Substitutions in a nanobody against an OmpA-like domain

The target is an OmpA-like domain-containing protein from Bacteroidota: MKKIFLFSVSAAVLFFAACKQQQIVVNPGAVVSKDGTDDGLKNVKSEFEDASRTDEGIKFTLSSDVLFPTNSSYLTDKAKVELTKLAKLMKDDKSKKIRVDGHTDATGEEGYNVWLSDKRAASVKKYLEEAGVSGGRISTKGFGPSKPVADNKTADGRQKNRRVEVTILK

The starting nanobody, numbered sequentially along its chain, is: QVQLQESGGGLVQPGGSLRLSCAASGSISSGYVMGWYRQVPGKERELVATIEDDGDTNFADSARGRFTISRGNAKNTVYLQMNNLKPEDTAVYYCWSFNIRNRGTSTWGQGTQVTVSS

Predicted structure:
Amino acid sequence: MKKIFLFSVSAAVLFFAACKQQQIVVNPGAVVSKDGTDDGLKNVKSEFEDASRTDEGIKFTLSSDVLFPTNSSYLTDKAKVELTKLAKLMKDDKSKKIRVDGHTDATGEEGYNVWLSDKRAASVKKYLEEAGVSGGRISTKGFGPSKPVADNKTADGRQKNRRVEVTILK
Amino acid sequence: QVQLQESGGGLVQPGGSLRLSCAASGSISSGYVMGWYRQVPGKERELVATIEDDGDTNFADSARGRFTISRGNAKNTVYLQMNNLKPEDTAVYYCWSFNIRNRGTSTWGQGTQVTVSS
């Protein structure tokens, strides 16, 4: 009786009655990860395809051109969609902290770029807090142009440098 | 061009408070952000707190909840109230100003030492 009831997750769809149940856990790889395989990585990659393991945890990148208007720290509608996905991941696993690092390209004045990137990281944190993630789990810092990942002499490189890096800490 | 002069640094015990002041020579008219950076020797300068002319503020995580920033525009002065000070707050604190609207170069004060030690 109870095992059939638990298996018949149809309650999960009446909520578990239907196709909707499928979308909650469509990542079977997350179930099998137990040794050097990071099943948290597969869950994060299902929402953020560029996610990868680092020494500090699972890292992915959001383009600042997508998240913010030029020279602004206000979040776009597209940004809110992406950050709602992140908020859900954080609420599904309350044991994790995240670090949000703001970055710019090397154009313009360095002090301004540090200030802007810091405000942008803070805007991300504020949105995640409003979405129900405890602020104590979220750290932020703006680096301005000091940590490039691509060539600032090319337009493509500058676009890659205009980013917010998110690290889900170990 | 604005010139900035800090004051109010000093030695304080952990848990104590200090109030830094930054006097601007010249108009800090609309379009300016002003604030404070700090630097520990051998480390990069880091943002502490900023305030825009509309009163919008920004704080580093290490300062949020412990520090407040305010602006006396009639006096051309920005204040940083630092409470519950910790040894890791020990640094040279620099006043900073930037015209967001015209976006030229940063203006920096000469720095004031804050030391938190028992």

However plausible, the structures and binding effects described here are computed predictions, not measurements.

Round 1. Which way does predicted affinity move with V33A+N58D in the binder? Downward. In CDR1, alanine still rests against target Trp115, as valine does. In CDR2, Asn58 hydrogen-bonds to target Asp118, whereas Asp58 sets one negative charge beside another. Repulsion is a likely cause, though the two substitutions are not tested apart. The starting design stays.

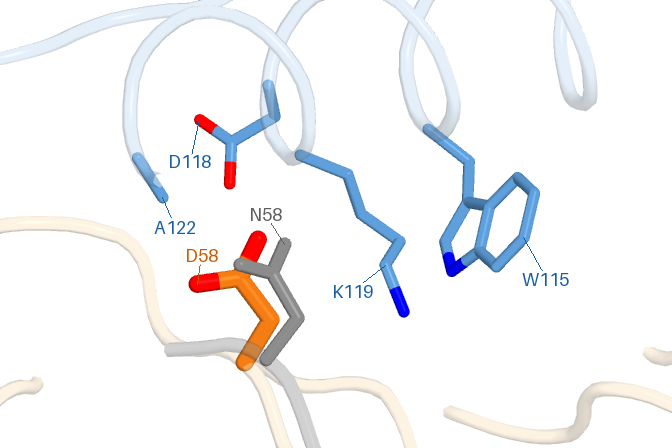
N58D near target Asp118 and Lys119, with the old side chain gray, the new one orange and target residues blue. These views use one predicted model apiece and draw its polar contacts as dashes; the text follows the consensus of the predictions, so the two can differ.

Round 2. Does E52T+F98E enhance predicted binding? No, it reduces it greatly, and both are dropped. The variant cannot be placed reliably, so we can reason only from what is removed. Glu52 in CDR2 lies against target Trp115 and forms a salt bridge with target Lys119, while Phe98 in CDR3 covers target Glu109 and Tyr112. Replacing that ring with an acid may also bring repulsion.

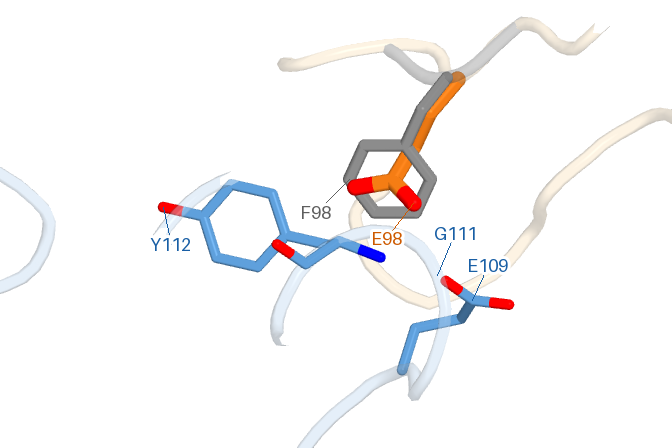
F98E, laid onto the earlier pose, near target Glu109 and Tyr112.

Round 3. Is T50S bad news for predicted binding? No, it is good news. At this CDR2 position, serine keeps the hydrogen bond to target Trp115 but gives up threonine's packing against it. The hydroxyl seems to be the useful part, and the extra methyl may crowd the ring. T50S joins the running best.

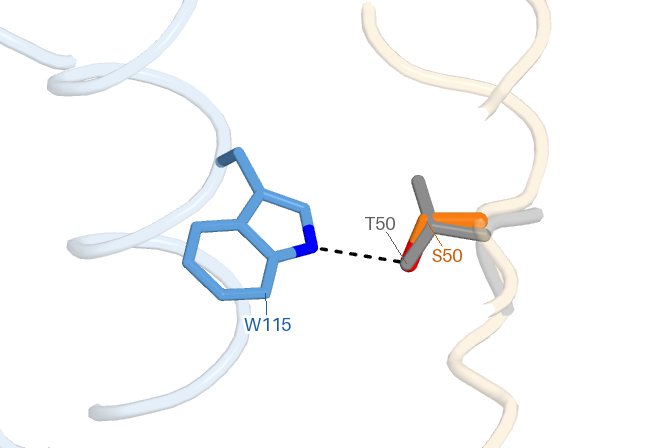
T50S beside target Trp115.

Round 4. Would D56Q be preferred over the running best? No, the running best is predicted to bind better and is kept. Asp56 in CDR2 forms a salt bridge with target Lys119, while neutral glutamine only grazes that lysine and target Tyr74. Binder Asn58 also loses its packing on the lysine. This lone substitution suggests that the negative charge matters.

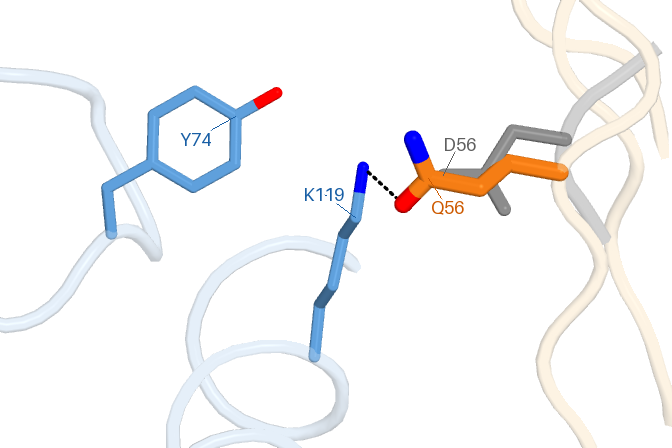
D56Q near target Tyr74 and Lys119.

Round 5. In what direction, if any, would E52A+D56R+S106N move modelled binding? Downward, so none is retained. Both CDR2 acids that pair with target Lys119 disappear, and CDR3 loses the hydrogen bonds from Ser106 to target Glu109. Arg56 finds a salt bridge with target Asp118, but the binder shifts, and framework Glu46 parts from target Lys141. The new pairing apparently cannot repay these losses.

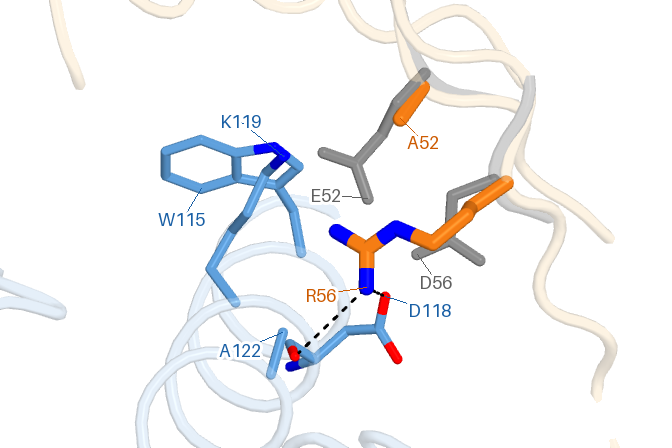
D56R and E52A near target Trp115, Asp118 and Lys119, with the old binder laid onto the new pose.

Round 6. Does F59H+W96L+S106R raise, lower or preserve predicted binding? It lowers it sharply, and the running best stands. In CDR3, Trp96 spans target Gly111, Tyr112 and Trp115, while the smaller leucine reaches only the glycine. Arg106 lacks serine's hydrogen bonds to target Glu109. Since Phe59 in CDR2 has little contact to lose, the CDR3 changes are the likelier causes.

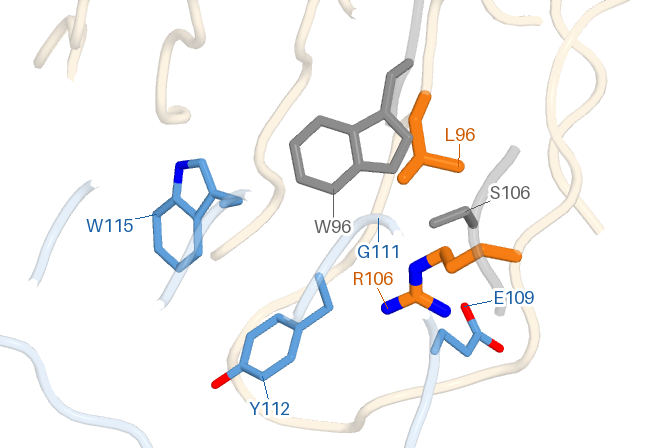
W96L and S106R near target Glu109, Gly111, Tyr112 and Trp115.

Round 7. Which way does computed affinity move with S50R+D56N+S106R? Far downward, and all three are discarded. No dependable model of this complex emerges. Plausibly, arginine is too bulky for Ser50's place beside target Trp115, Asn56 forfeits the charge pairing with target Lys119, and Arg106 again disrupts hydrogen bonding to target Glu109.

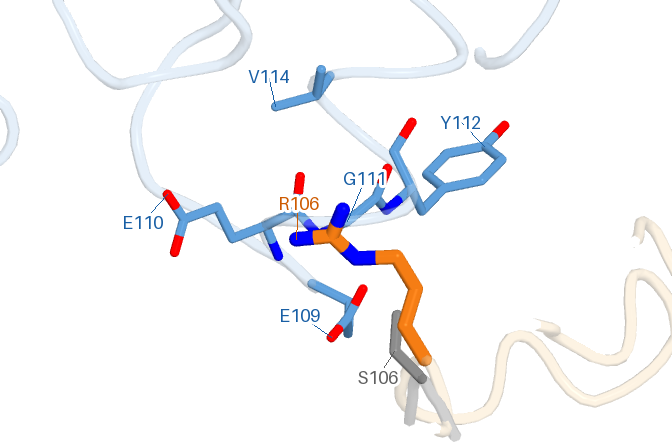
S106R, laid onto the earlier pose, near target Glu109, Gly111 and Tyr112.

Round 8. Does S50T+E52D+G104S enhance modelled binding? No, it weakens it greatly, and nothing is carried forward. Thr50 reverses the favorable substitution of round 3. Asp52 keeps glutamate's charge but is one carbon shorter, and it holds neither target Trp115 nor Lys119, which suggests that reach matters as well as charge. In CDR3, position 104 only brushes target Glu109 with either residue.

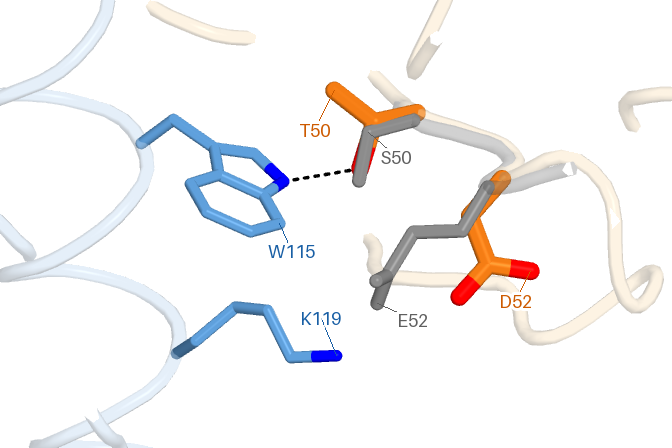
S50T and E52D near target Trp115 and Lys119.

Round 9. May I ask whether N58L+T105Y is bad news for predicted binding? It is good news, and both enter the running best. Leu58 trades asparagine's hydrogen bond for packing against target Asp118 as well as Lys119, a reminder that charged residues also offer carbon surfaces. Framework Tyr37 gains a hydrogen bond to the backbone of target Trp115. Tyr105 in CDR3, like threonine, scarcely meets target Glu109, though this round cannot exclude a contribution from it.

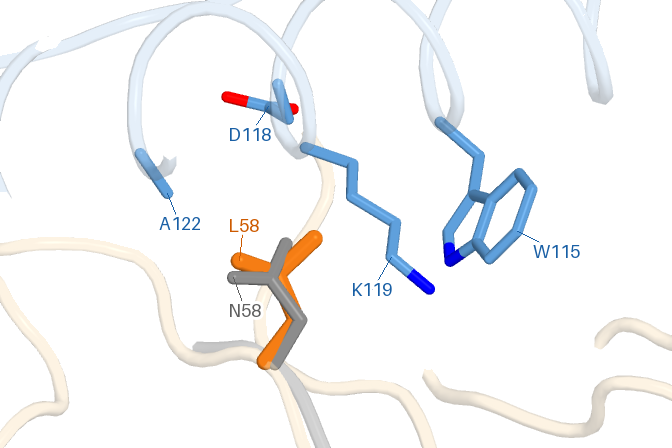
N58L near target Asp118 and Lys119.

Round 10. Would V33I+I100K+S106E be preferred over the running best? Yes, it is predicted to bind better, and it takes over. The larger Ile33 reaches target Tyr112 in addition to Trp115. Glu106 hydrogen-bonds to the backbone of target Gly111 and Tyr112, near the start of a helix, where exposed amide groups typically welcome an acid. Together the gains seem to outweigh its closeness to negative target Glu109 and the loss of CDR3 Ile100's contact with target Trp115. Lys100 finds no lasting partner.

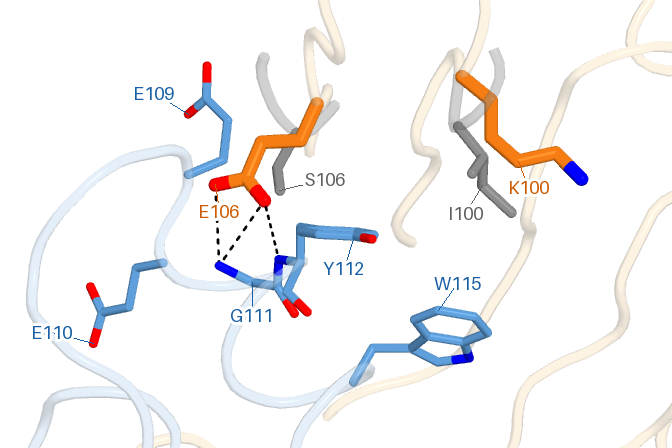
S106E and I100K near target Glu109, Gly111, Tyr112 and Trp115.

Round 11. In what direction, if any, would L58V move predicted binding? Downward. Valine still touches target Lys119 but no longer lies against target Asp118. Being hydrophobic is apparently not enough without leucine's length, and Leu58 stays.

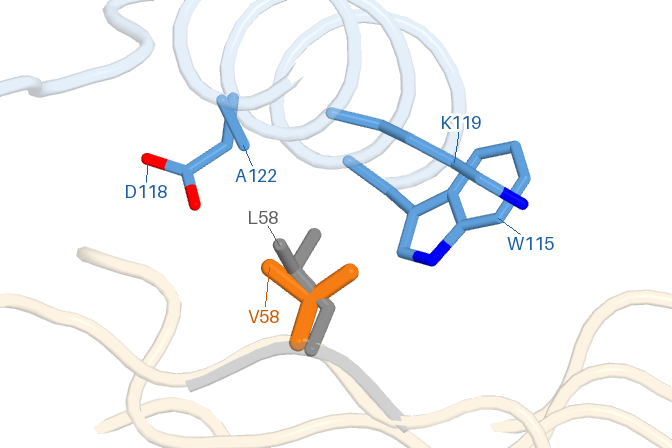
L58V near target Asp118 and Lys119.

Round 12. Does G104H raise, lower or preserve computed binding? It roughly preserves it. Glycine and histidine alike only skim target Glu109, so the added ring seems to find little to do. The running best keeps Gly104.

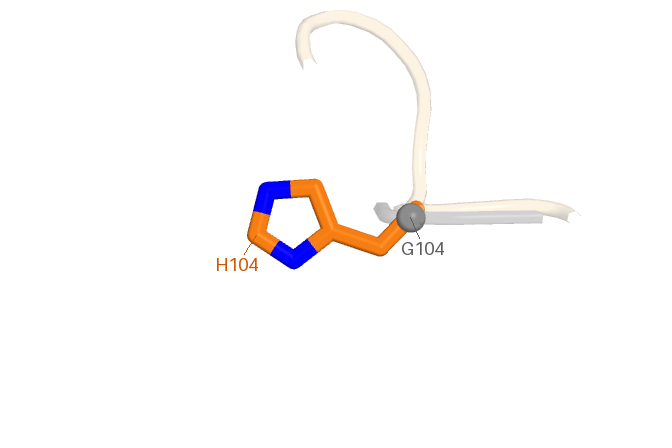
G104H, with no target residue close enough to be drawn.

Round 13. Which way does predicted affinity move with L58N+E106S? Downward, so Leu58 and Glu106 remain. The original residues recover their hydrogen bonds to target Asp118 and Glu109. However, leucine's broader packing and glutamate's grip on the helix backbone are gone, and framework Tyr37 and Trp108 stop pressing against target Gly111. The restored bonds appear to be worth less than what they replace.

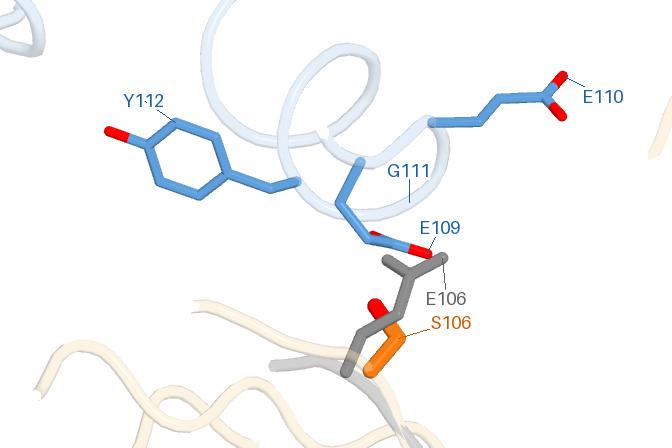
E106S near target Glu109, Gly111 and Tyr112.

Round 14. Does S50Y+F98Q+G104M enhance predicted binding? No, it reduces it severely, leaving the running best unchanged. With no trustworthy placement of the variant, the reasons are conjecture. Tyr50 may be too large beside target Trp115, and Gln98 removes the aromatic face that meets target Glu109 and Tyr112. Met104 is less suspect, since histidine is tolerated there.

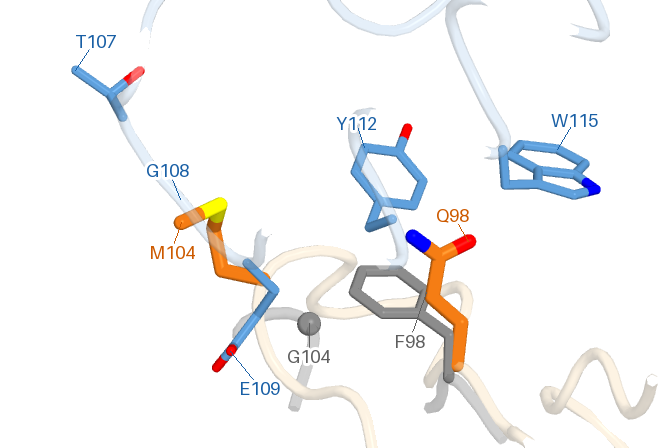
G104M and F98Q, laid onto the earlier pose, near target Glu109, Tyr112 and Trp115.

Round 15. Is S50A+F98T+G104P bad news for modelled binding? Yes, very bad news, and none is adopted. Ala50 has no hydroxyl to bond with target Trp115, and Thr98 keeps target Tyr112 but loses target Glu109. Pro104 makes little contact, though it may constrain CDR3. Binder Ile33 and Tyr37 lose contacts too, and the blame cannot be assigned to one substitution.

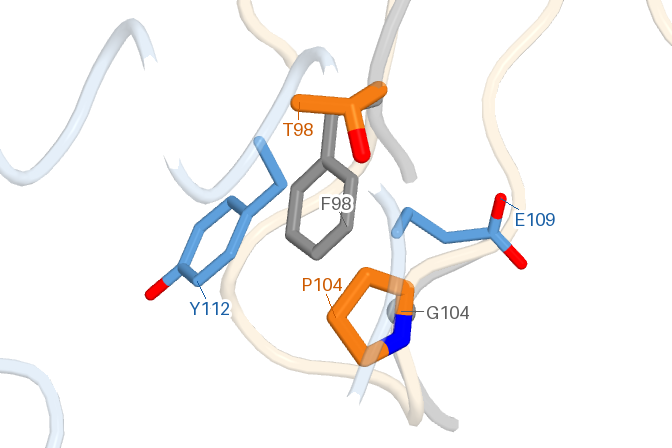
F98T and G104P near target Glu109 and Tyr112.

The overall best comes from round 10, carries V33I+T50S+N58L+I100K+T105Y+S106E, and is predicted to bind far better than the start: QVQLQESGGGLVQPGGSLRLSCAASGSISSGYIMGWYRQVPGKERELVASIEDDGDTLFADSARGRFTISRGNAKNTVYLQMNNLKPEDTAVYYCWSFNKRNRGYETWGQGTQVTVSS

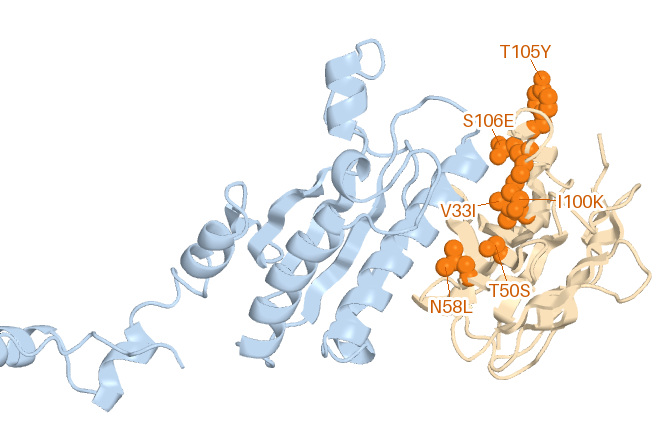
The final complex, with the target pale blue, the binder pale orange and side chains that differ from the start as orange spheres.

What, then, does this target want? The predictions favor a binder fitted to the target helix bearing Tyr112, Trp115, Asp118 and Lys119. Around its aromatic rings, they favor binder Ile33, Trp96 and Phe98, with a small hydroxyl-bearing residue at 50. Further along, they favor binder Glu52 and Asp56 paired with the lysine, and leucine at 58. Binder Glu106 suits the start of the helix, while framework Tyr37, Glu46, Leu47 and Trp108 add support.

The predictions argue against shortening or neutralizing the CDR2 acids, placing bulk at binder position 50, replacing the aromatics at 96 and 98, or setting an acid at 58 beside target Asp118. Several of these preferences rest on grouped substitutions, and the firmest are those tested alone: binder Ser50, Asp56 and Leu58.